Biochemist: The target is an aldehyde-activating protein from Sphingomonadaceae, possibly a single domain of it, and the design is a 64-residue minibinder.

Target sequence: MDTFEARCPCGSVTLQLEGEPLGQVFCHCDDCQNAHGAAYVPRAIYPVGSVTVAAGATSSWVNRVRTMIICSACGSHLYGEIDGTPFRGVNAGLFPPGKFKPRAHIHTRYAVAPVVDDLPHYRDIPSEHGGTGELIGW

Starting binder sequence: QKYTKEELRKRMKKELKKKLKELPKNYSKPVKALVKAVLEDDDEAFDELLKDEEVLLFIFFYLQ

Co-folded model of the target and the binder:
Amino acid sequence: MDTFEARCPCGSVTLQLEGEPLGQVFCHCDDCQNAHGAAYVPRAIYPVGSVTVAAGATSSWVNRVRTMIICSACGSHLYGEIDGTPFRGVNAGLFPPGKFKPRAHIHTRYAVAPVVDDLPHYRDIPSEHGGTGELIGW
Amino acid sequence: QKYTKEELRKRMKKELKKKLKELPKNYSKPVKALVKAVLEDDDEAFDELLKDEEVLLFIFFYLQ
């Protein structure tokens, strides 16, 4: 079982991540863009039980249907939850080098600018996560 | 905890109905069943589908 830690920038919060993520993506949805102030965000999706706040205080706020969990001291985004689902979407920007292995760009219909790389760019959601699998050409 | 299963169902129906014209035919079998349950307002089928982790993961990706 693979286990590693991720820390917020100020060092107050430590997350422990356990096992393989269910999905690793760059998300371009407008909620992610607005909430993070970024063109797209790295997300690693885990079962709830695989993500532990091992140290530090967190706060939360609700962005539409998603509860955003942040560090109380520095405000760094840690993970998001959607009530009724057993998953946490972790901010993989906090991961040590080499731990985040993105598989795709998703929700690229909302992309603020084209991205050129070797990953598939899905208009919405890949087939492997139940989506259409439609790719976008910039 | 801001949403129950009932609220999740309500939100998912709202989003799917907004995108009806853009719903392609190539979803996975469990997701197709979910879409059908929502479009037909079949709450019993919808609630049964929420027991399926693949369905829940799709919802998690979809509502982001």

What is the site like?

Structural biologist: It combines target strands carrying I45 and F87 with loops around R64, D83 and H129. The binder faces it mainly with its first and fourth helices. Structures and binding effects alike are computed here, so however believable, they remain unmeasured predictions.

Biochemist: Does E53D+F61A make the starting design a weaker binder?

Structural biologist: Not weaker, just about equivalent in the prediction. Binder position 53 loosens its contact with target F87. Alanine at 61 gives up the ring's packing against target V25, I45, I106 and H129, but keeps I125 and a backbone hydrogen bond to H107. The contacts don't explain why that costs so little. The starting design remains the current lead.

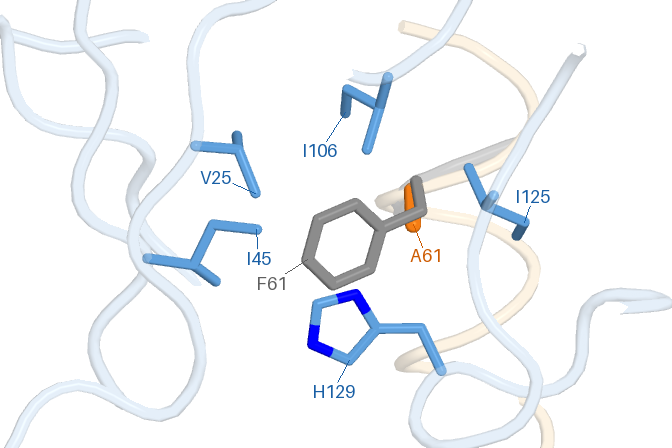
F61A, with the old side chain gray, the new one orange, and target V25, I45, I106, I125 and H129 blue. Only one of the repeated predictions is pictured each time, with dashes for its possible hydrogen bonds; only those that persist from model to model count as bonds in the text.

Biochemist: Does K19R+L56Q gain or lose affinity?

Structural biologist: It gains predicted affinity, and becomes the current lead. Binder Q56 keeps leucine's contacts with target P86 and F87 and adds T85, perhaps a spot that suits a polar group. Position 19 merely moves from near target R109 to near R64, both like charges. Elsewhere, binder Q1 gains a hydrogen bond to target V62's backbone, L8 packs against V62, and R9 pairs with target D83. Neither mutation can take sole credit.

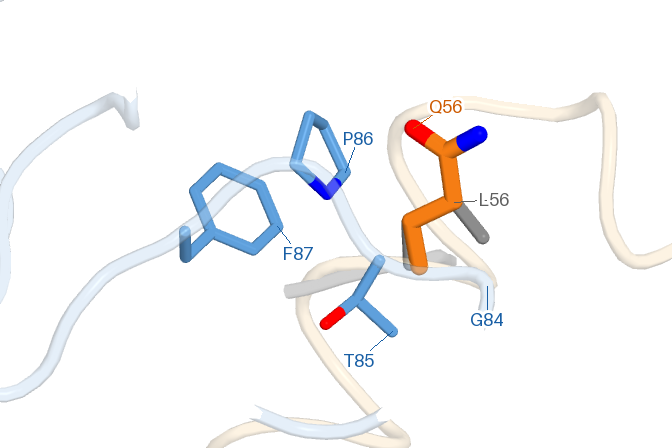
L56Q beside target T85, P86 and F87.

Biochemist: Which binds more tightly, E15R+F60I or the current lead?

Structural biologist: The current lead, as modelled. Binder R15 gains salt bridges to target D30 and D31 but puts positive charge beside R64. Isoleucine at 60 keeps target I45, I82 and F87 while losing E81, T85, R88 and G89. It may underfill the ring's space, though either mutation could be responsible.

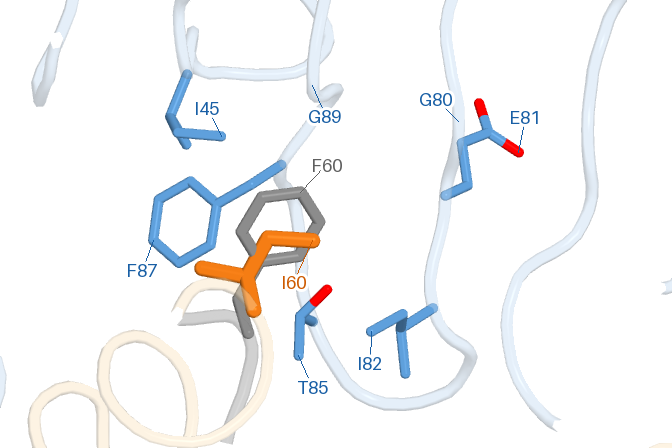
F60I among target I45, E81, I82, F87 and G89.

Biochemist: Is K5P+Q56L bad news for binding?

Structural biologist: Yes, predicted binding falls. Proline removes binder K5's salt bridge to target D83, and the restored leucine at 56 touches target T85 and P86 but not F87. Both losses could contribute.

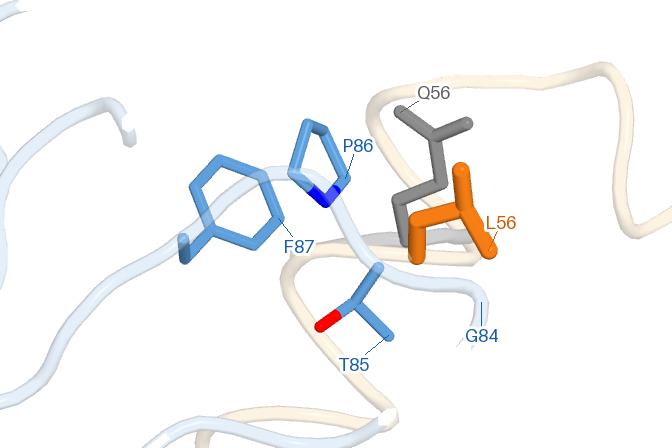
Q56L beside target T85, P86 and F87.

Biochemist: Does Y62S make a better binder?

Structural biologist: No, it is predicted to be much the same. Binder Y62 rests against target I125 and hydrogen bonds to H107 through its backbone, whereas serine only grazes both. The ring appears dispensable, but the current lead stays.

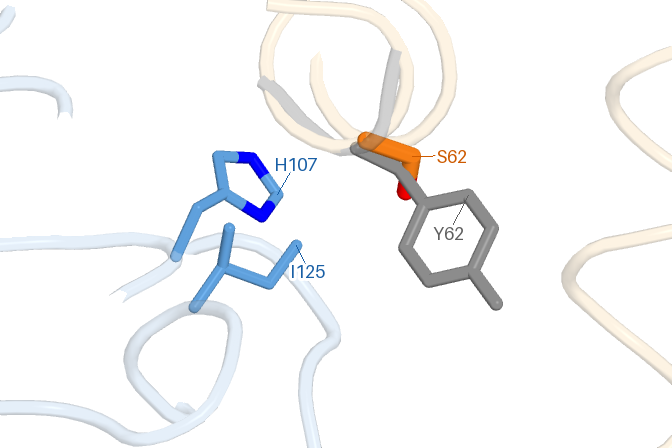
Y62S near target H107 and I125.

Biochemist: Is the V31L+L63A candidate a weaker binder?

Structural biologist: Yes, far weaker in the prediction. Binder position 31 loses an already faint contact with target G130. In the fourth helix, L63 sits against target V65, which alanine hardly reaches. That lost hydrophobic contact is the likelier cause, although the pair doesn't isolate it.

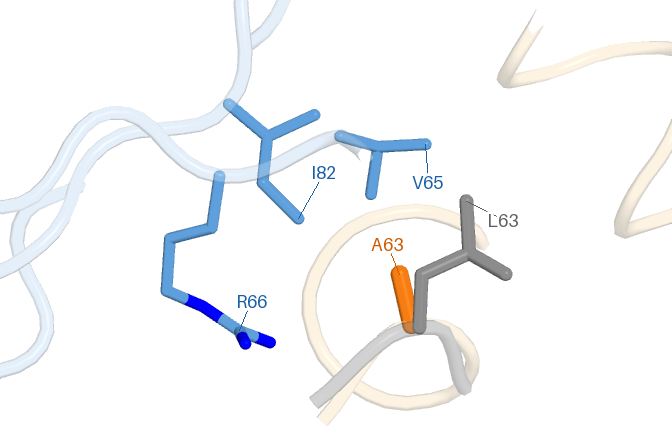
L63A near target V65, R66 and I82.

Biochemist: Is affinity gained or lost with L8R?

Structural biologist: Lost, according to the prediction. Arginine forms a salt bridge with target D83 but gives up leucine's packing against target V62. Binder R9's own bridge to D83 and Q1's hydrogen bond also vanish, so the new charge pair seems a poor trade.

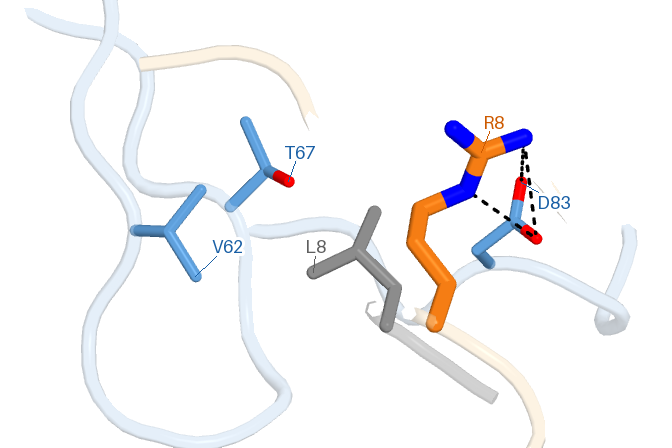
L8R near target V62, T67 and D83.

Biochemist: Compare E15D with the current lead. Which holds on more tightly?

Structural biologist: The current lead, by a wide predicted margin. Binder E15 lies against target R64 and V65. The shorter aspartate makes a salt bridge to R64 but loses that packing, and the Q1, L8 and R9 contacts with target V62 and D83 go too. With the charge unchanged, side-chain length probably matters.

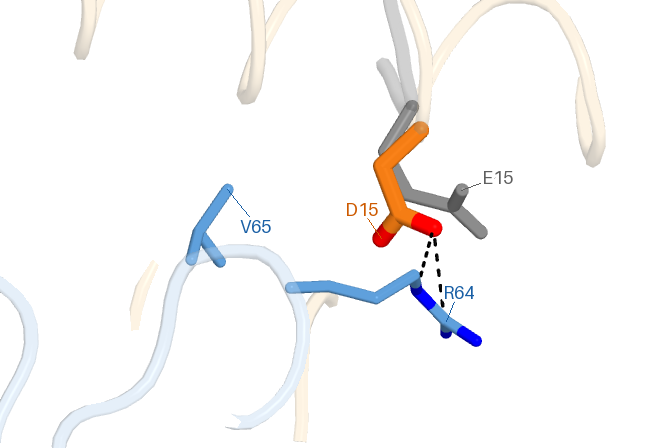
E15D beside target R64 and V65.

Biochemist: Does K5E+Q56L spell trouble for binding?

Structural biologist: Yes, binding is expected to weaken. Binder position 5 now sets a negative charge near target D83 where it had a salt bridge, and L56 again misses target F87. Repulsion is plausible, but the two effects can't be separated.

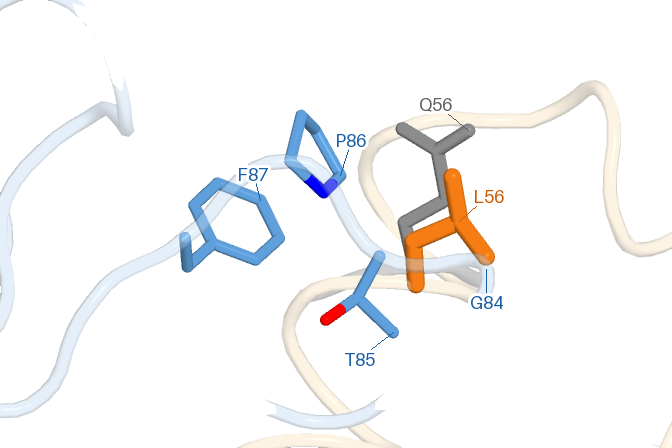
Q56L next to target T85, P86 and F87.

Biochemist: Does L8F improve the binder?

Structural biologist: No, it is predicted to be worse. Phenylalanine still touches target D83 but loses V62, and binder Q1 and R9 lose their polar contacts. Since arginine also falls short here, leucine's size and shape seem to count, beyond its hydrophobicity.

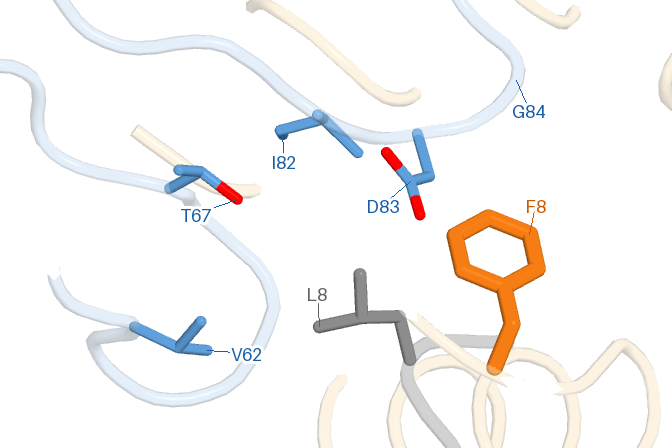
L8F near target V62, D83 and G84.

Biochemist: Does Y27R+F60W weaken binding?

Structural biologist: Yes, greatly, in the prediction. Binder Y27 brushes target G130 and T132, while arginine finds no lasting partner. Tryptophan at 60 keeps most of phenylalanine's neighbors, adds target R66 and G80, and loses T85. The first helix's hold on target V62 and D83 loosens. The larger ring may shift the binder, though Y27R could share the blame.

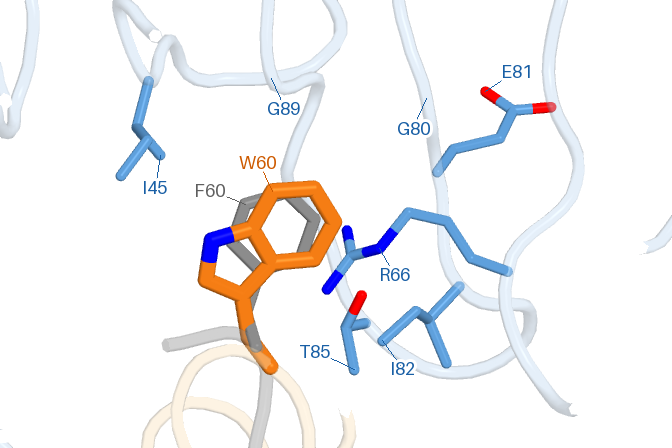
F60W among target I45, R66, G80, E81 and I82.

Biochemist: Does K5V gain or lose affinity against the current lead?

Structural biologist: It loses predicted affinity. Valine cannot replace binder K5's salt bridge to target D83, and the neighboring L8 and R9 lose their contacts too. This single mutation suggests that lysine helps seat the first helix, and that the earlier pairs with Q56L could suffer from losing it alone.

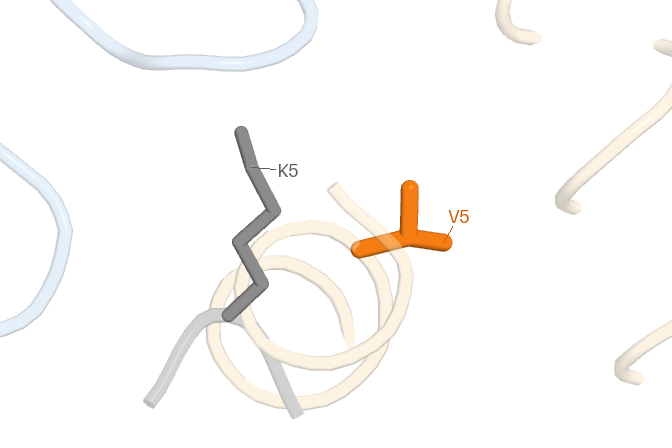
K5V, with the old binder laid onto the new pose and no target residue close enough to draw.

Biochemist: Which is the tighter binder, R11F+L63E or the current lead?

Structural biologist: The current lead is predicted to be far tighter. Binder R11 hydrogen bonds to target R64's backbone, which a phenylalanine side chain cannot do, and glutamate puts charge where L63 meets target V65. But this candidate has no reliably placed complex, so its new contacts are unknown.

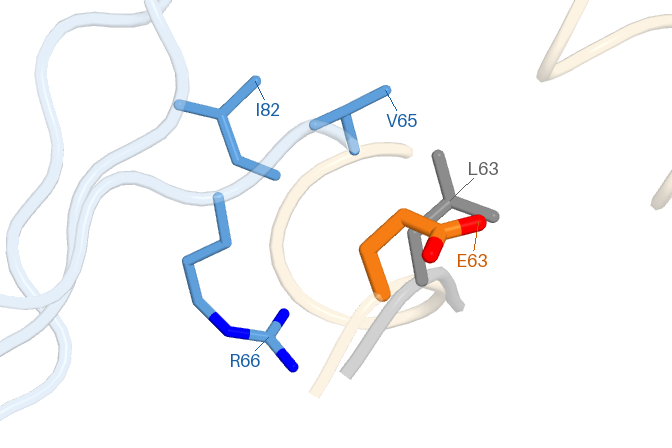
L63E with target V65, R66 and I82.

Biochemist: Is R11I bad news?

Structural biologist: Yes, very bad for predicted binding. Isoleucine packs against target V65 but cannot make the hydrogen bond to R64's backbone, and the Q1, L8 and R9 contacts with target V62 and D83 disappear. Arginine's reach and hydrogen bonding seem to outweigh its sitting near another arginine.

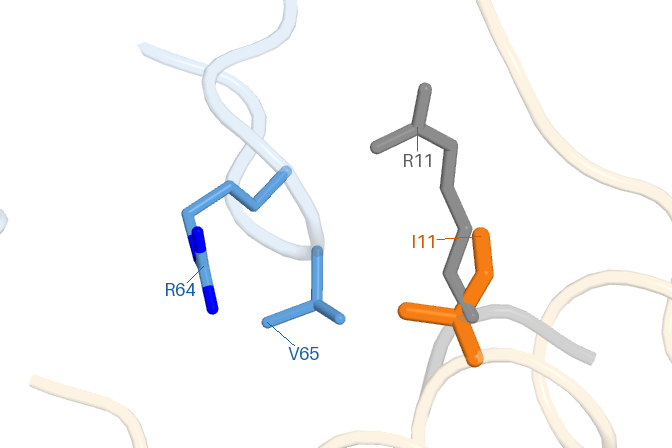
R11I beside target R64 and V65.

Biochemist: Does K5M+I59M give a better binder?

Structural biologist: No, a far worse one, as computed. Methionine at 5 approaches lysine's length but lacks its charge, and the bridge to target D83 goes. Binder I59 packs against target T85, whereas M59 just skims I82. Both ends of the binder lose contacts, so the blame may be shared.

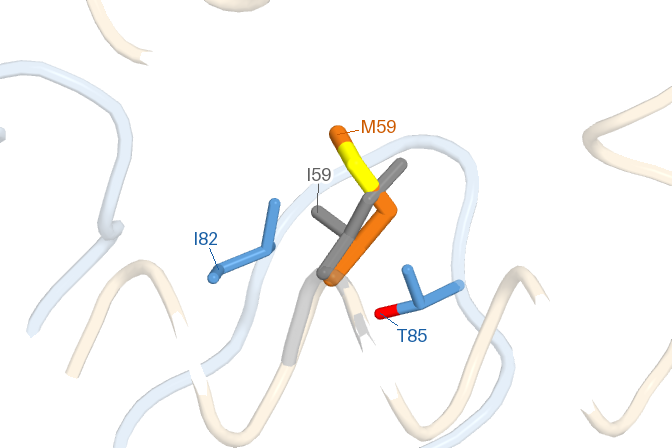
I59M near target I82 and T85.

Biochemist: Does L57Q make the binder weaker?

Structural biologist: Not weaker; it is predicted to be stronger, and becomes the current lead. Glutamine keeps leucine's contact with target F87, adds L22, and hydrogen bonds to H129. Next door, binder F58 gains a backbone-to-backbone hydrogen bond with H129. The amide probably helps anchor that target loop while the side chain's stem still packs.

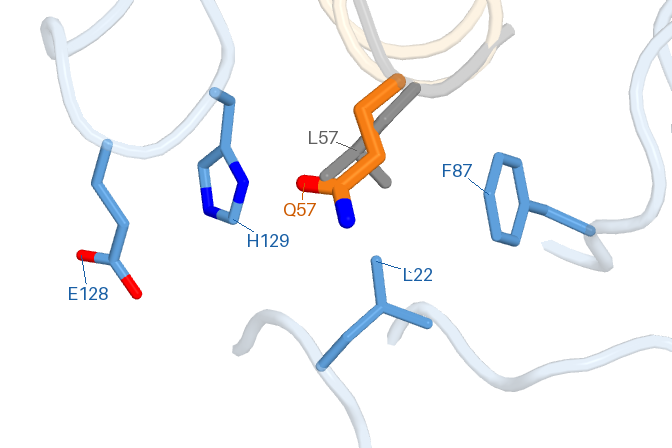
L57Q among target L22, F87, E128 and H129.

Biochemist: Does N26E+V31I gain or lose affinity?

Structural biologist: It gains in the prediction, and takes over as the current lead. In a binder loop, E26 rests against target T132, which asparagine scarcely reaches. I31, like valine, only grazes target G130. The longer glutamate may help, but the contacts change little and neither mutation is isolated.

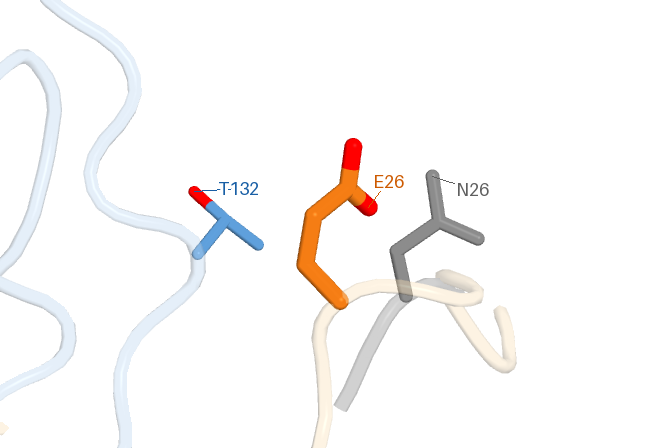
N26E beside target T132.

Biochemist: Between L63V and the current lead, which binds more tightly?

Structural biologist: The current lead, by a large predicted margin. Valine still touches target V65, and binder positions 60 and 63 even gain backbone hydrogen bonds to target R66. Those contacts don't explain the drop. Perhaps the shorter, beta-branched side chain fits less snugly or suits the helix less well.

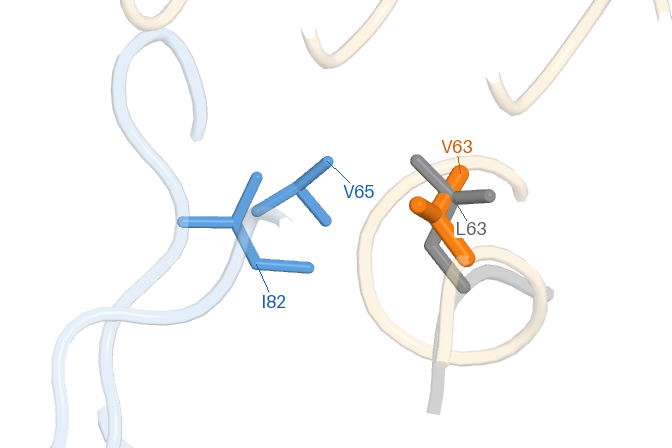
L63V near target V65 and I82.

Biochemist: Is K18Y+L63S bad news for binding?

Structural biologist: Yes, predicted binding drops sharply. Tyrosine at 18 removes a like charge near target R64, packs against it, and hydrogen bonds to target D30. Serine at 63 keeps contact with target V65 and gains a backbone hydrogen bond to R66, but binder L8 loses its packing. Every candidate lacking L63 fares much worse, so I suspect L63S, without clearing K18Y.

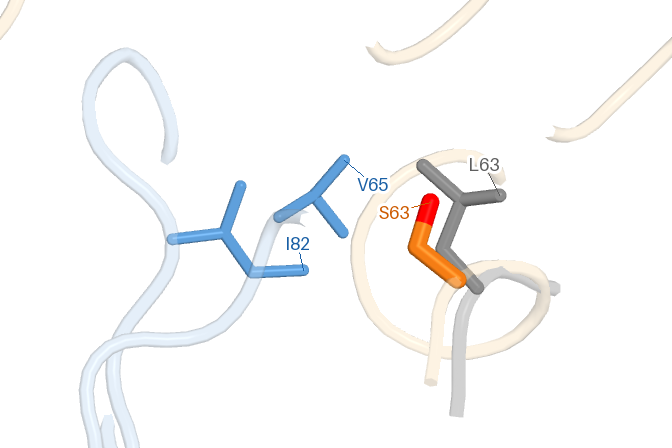
L63S near target V65 and I82.

Biochemist: Which design comes out best overall?

Structural biologist: The one carrying K19R+L56Q, L57Q and N26E+V31I. It is predicted to bind far better than the start, with a confidently modelled interface.

Final binder sequence: QKYTKEELRKRMKKELKKRLKELPKEYSKPIKALVKAVLEDDDEAFDELLKDEEVQQFIFFYLQ

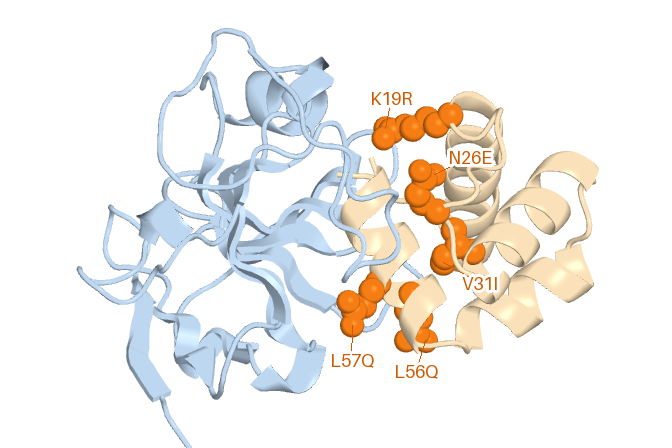
The final complex, with the target pale blue, the binder pale orange, and side chains that differ from the start as orange spheres.

Biochemist: So what does this target want from a binder?

Structural biologist: In the fourth helix, the predictions favor leucine at 63 against target V65, and glutamine at 57, which combines packing with a hydrogen bond to target H129. They also lean toward phenylalanine at 60, among target I45, I82 and F87, and toward Q56, though both are only changed in pairs. The ring at 62 looks optional, and possibly the one at 61.

In the first helix, they favor lysine at 5, whose bridge to target D83 appears in an earlier lead though not in the final model, and leucine at 8 against target V62. Arginine at 11 suits target R64's backbone, and glutamate at 15 has the length to pack against R64 and V65.

They argue against shortening binder positions 15 or 63, enlarging 8, removing the positive side chains at 5 or 11, and trading existing packing for a new salt bridge.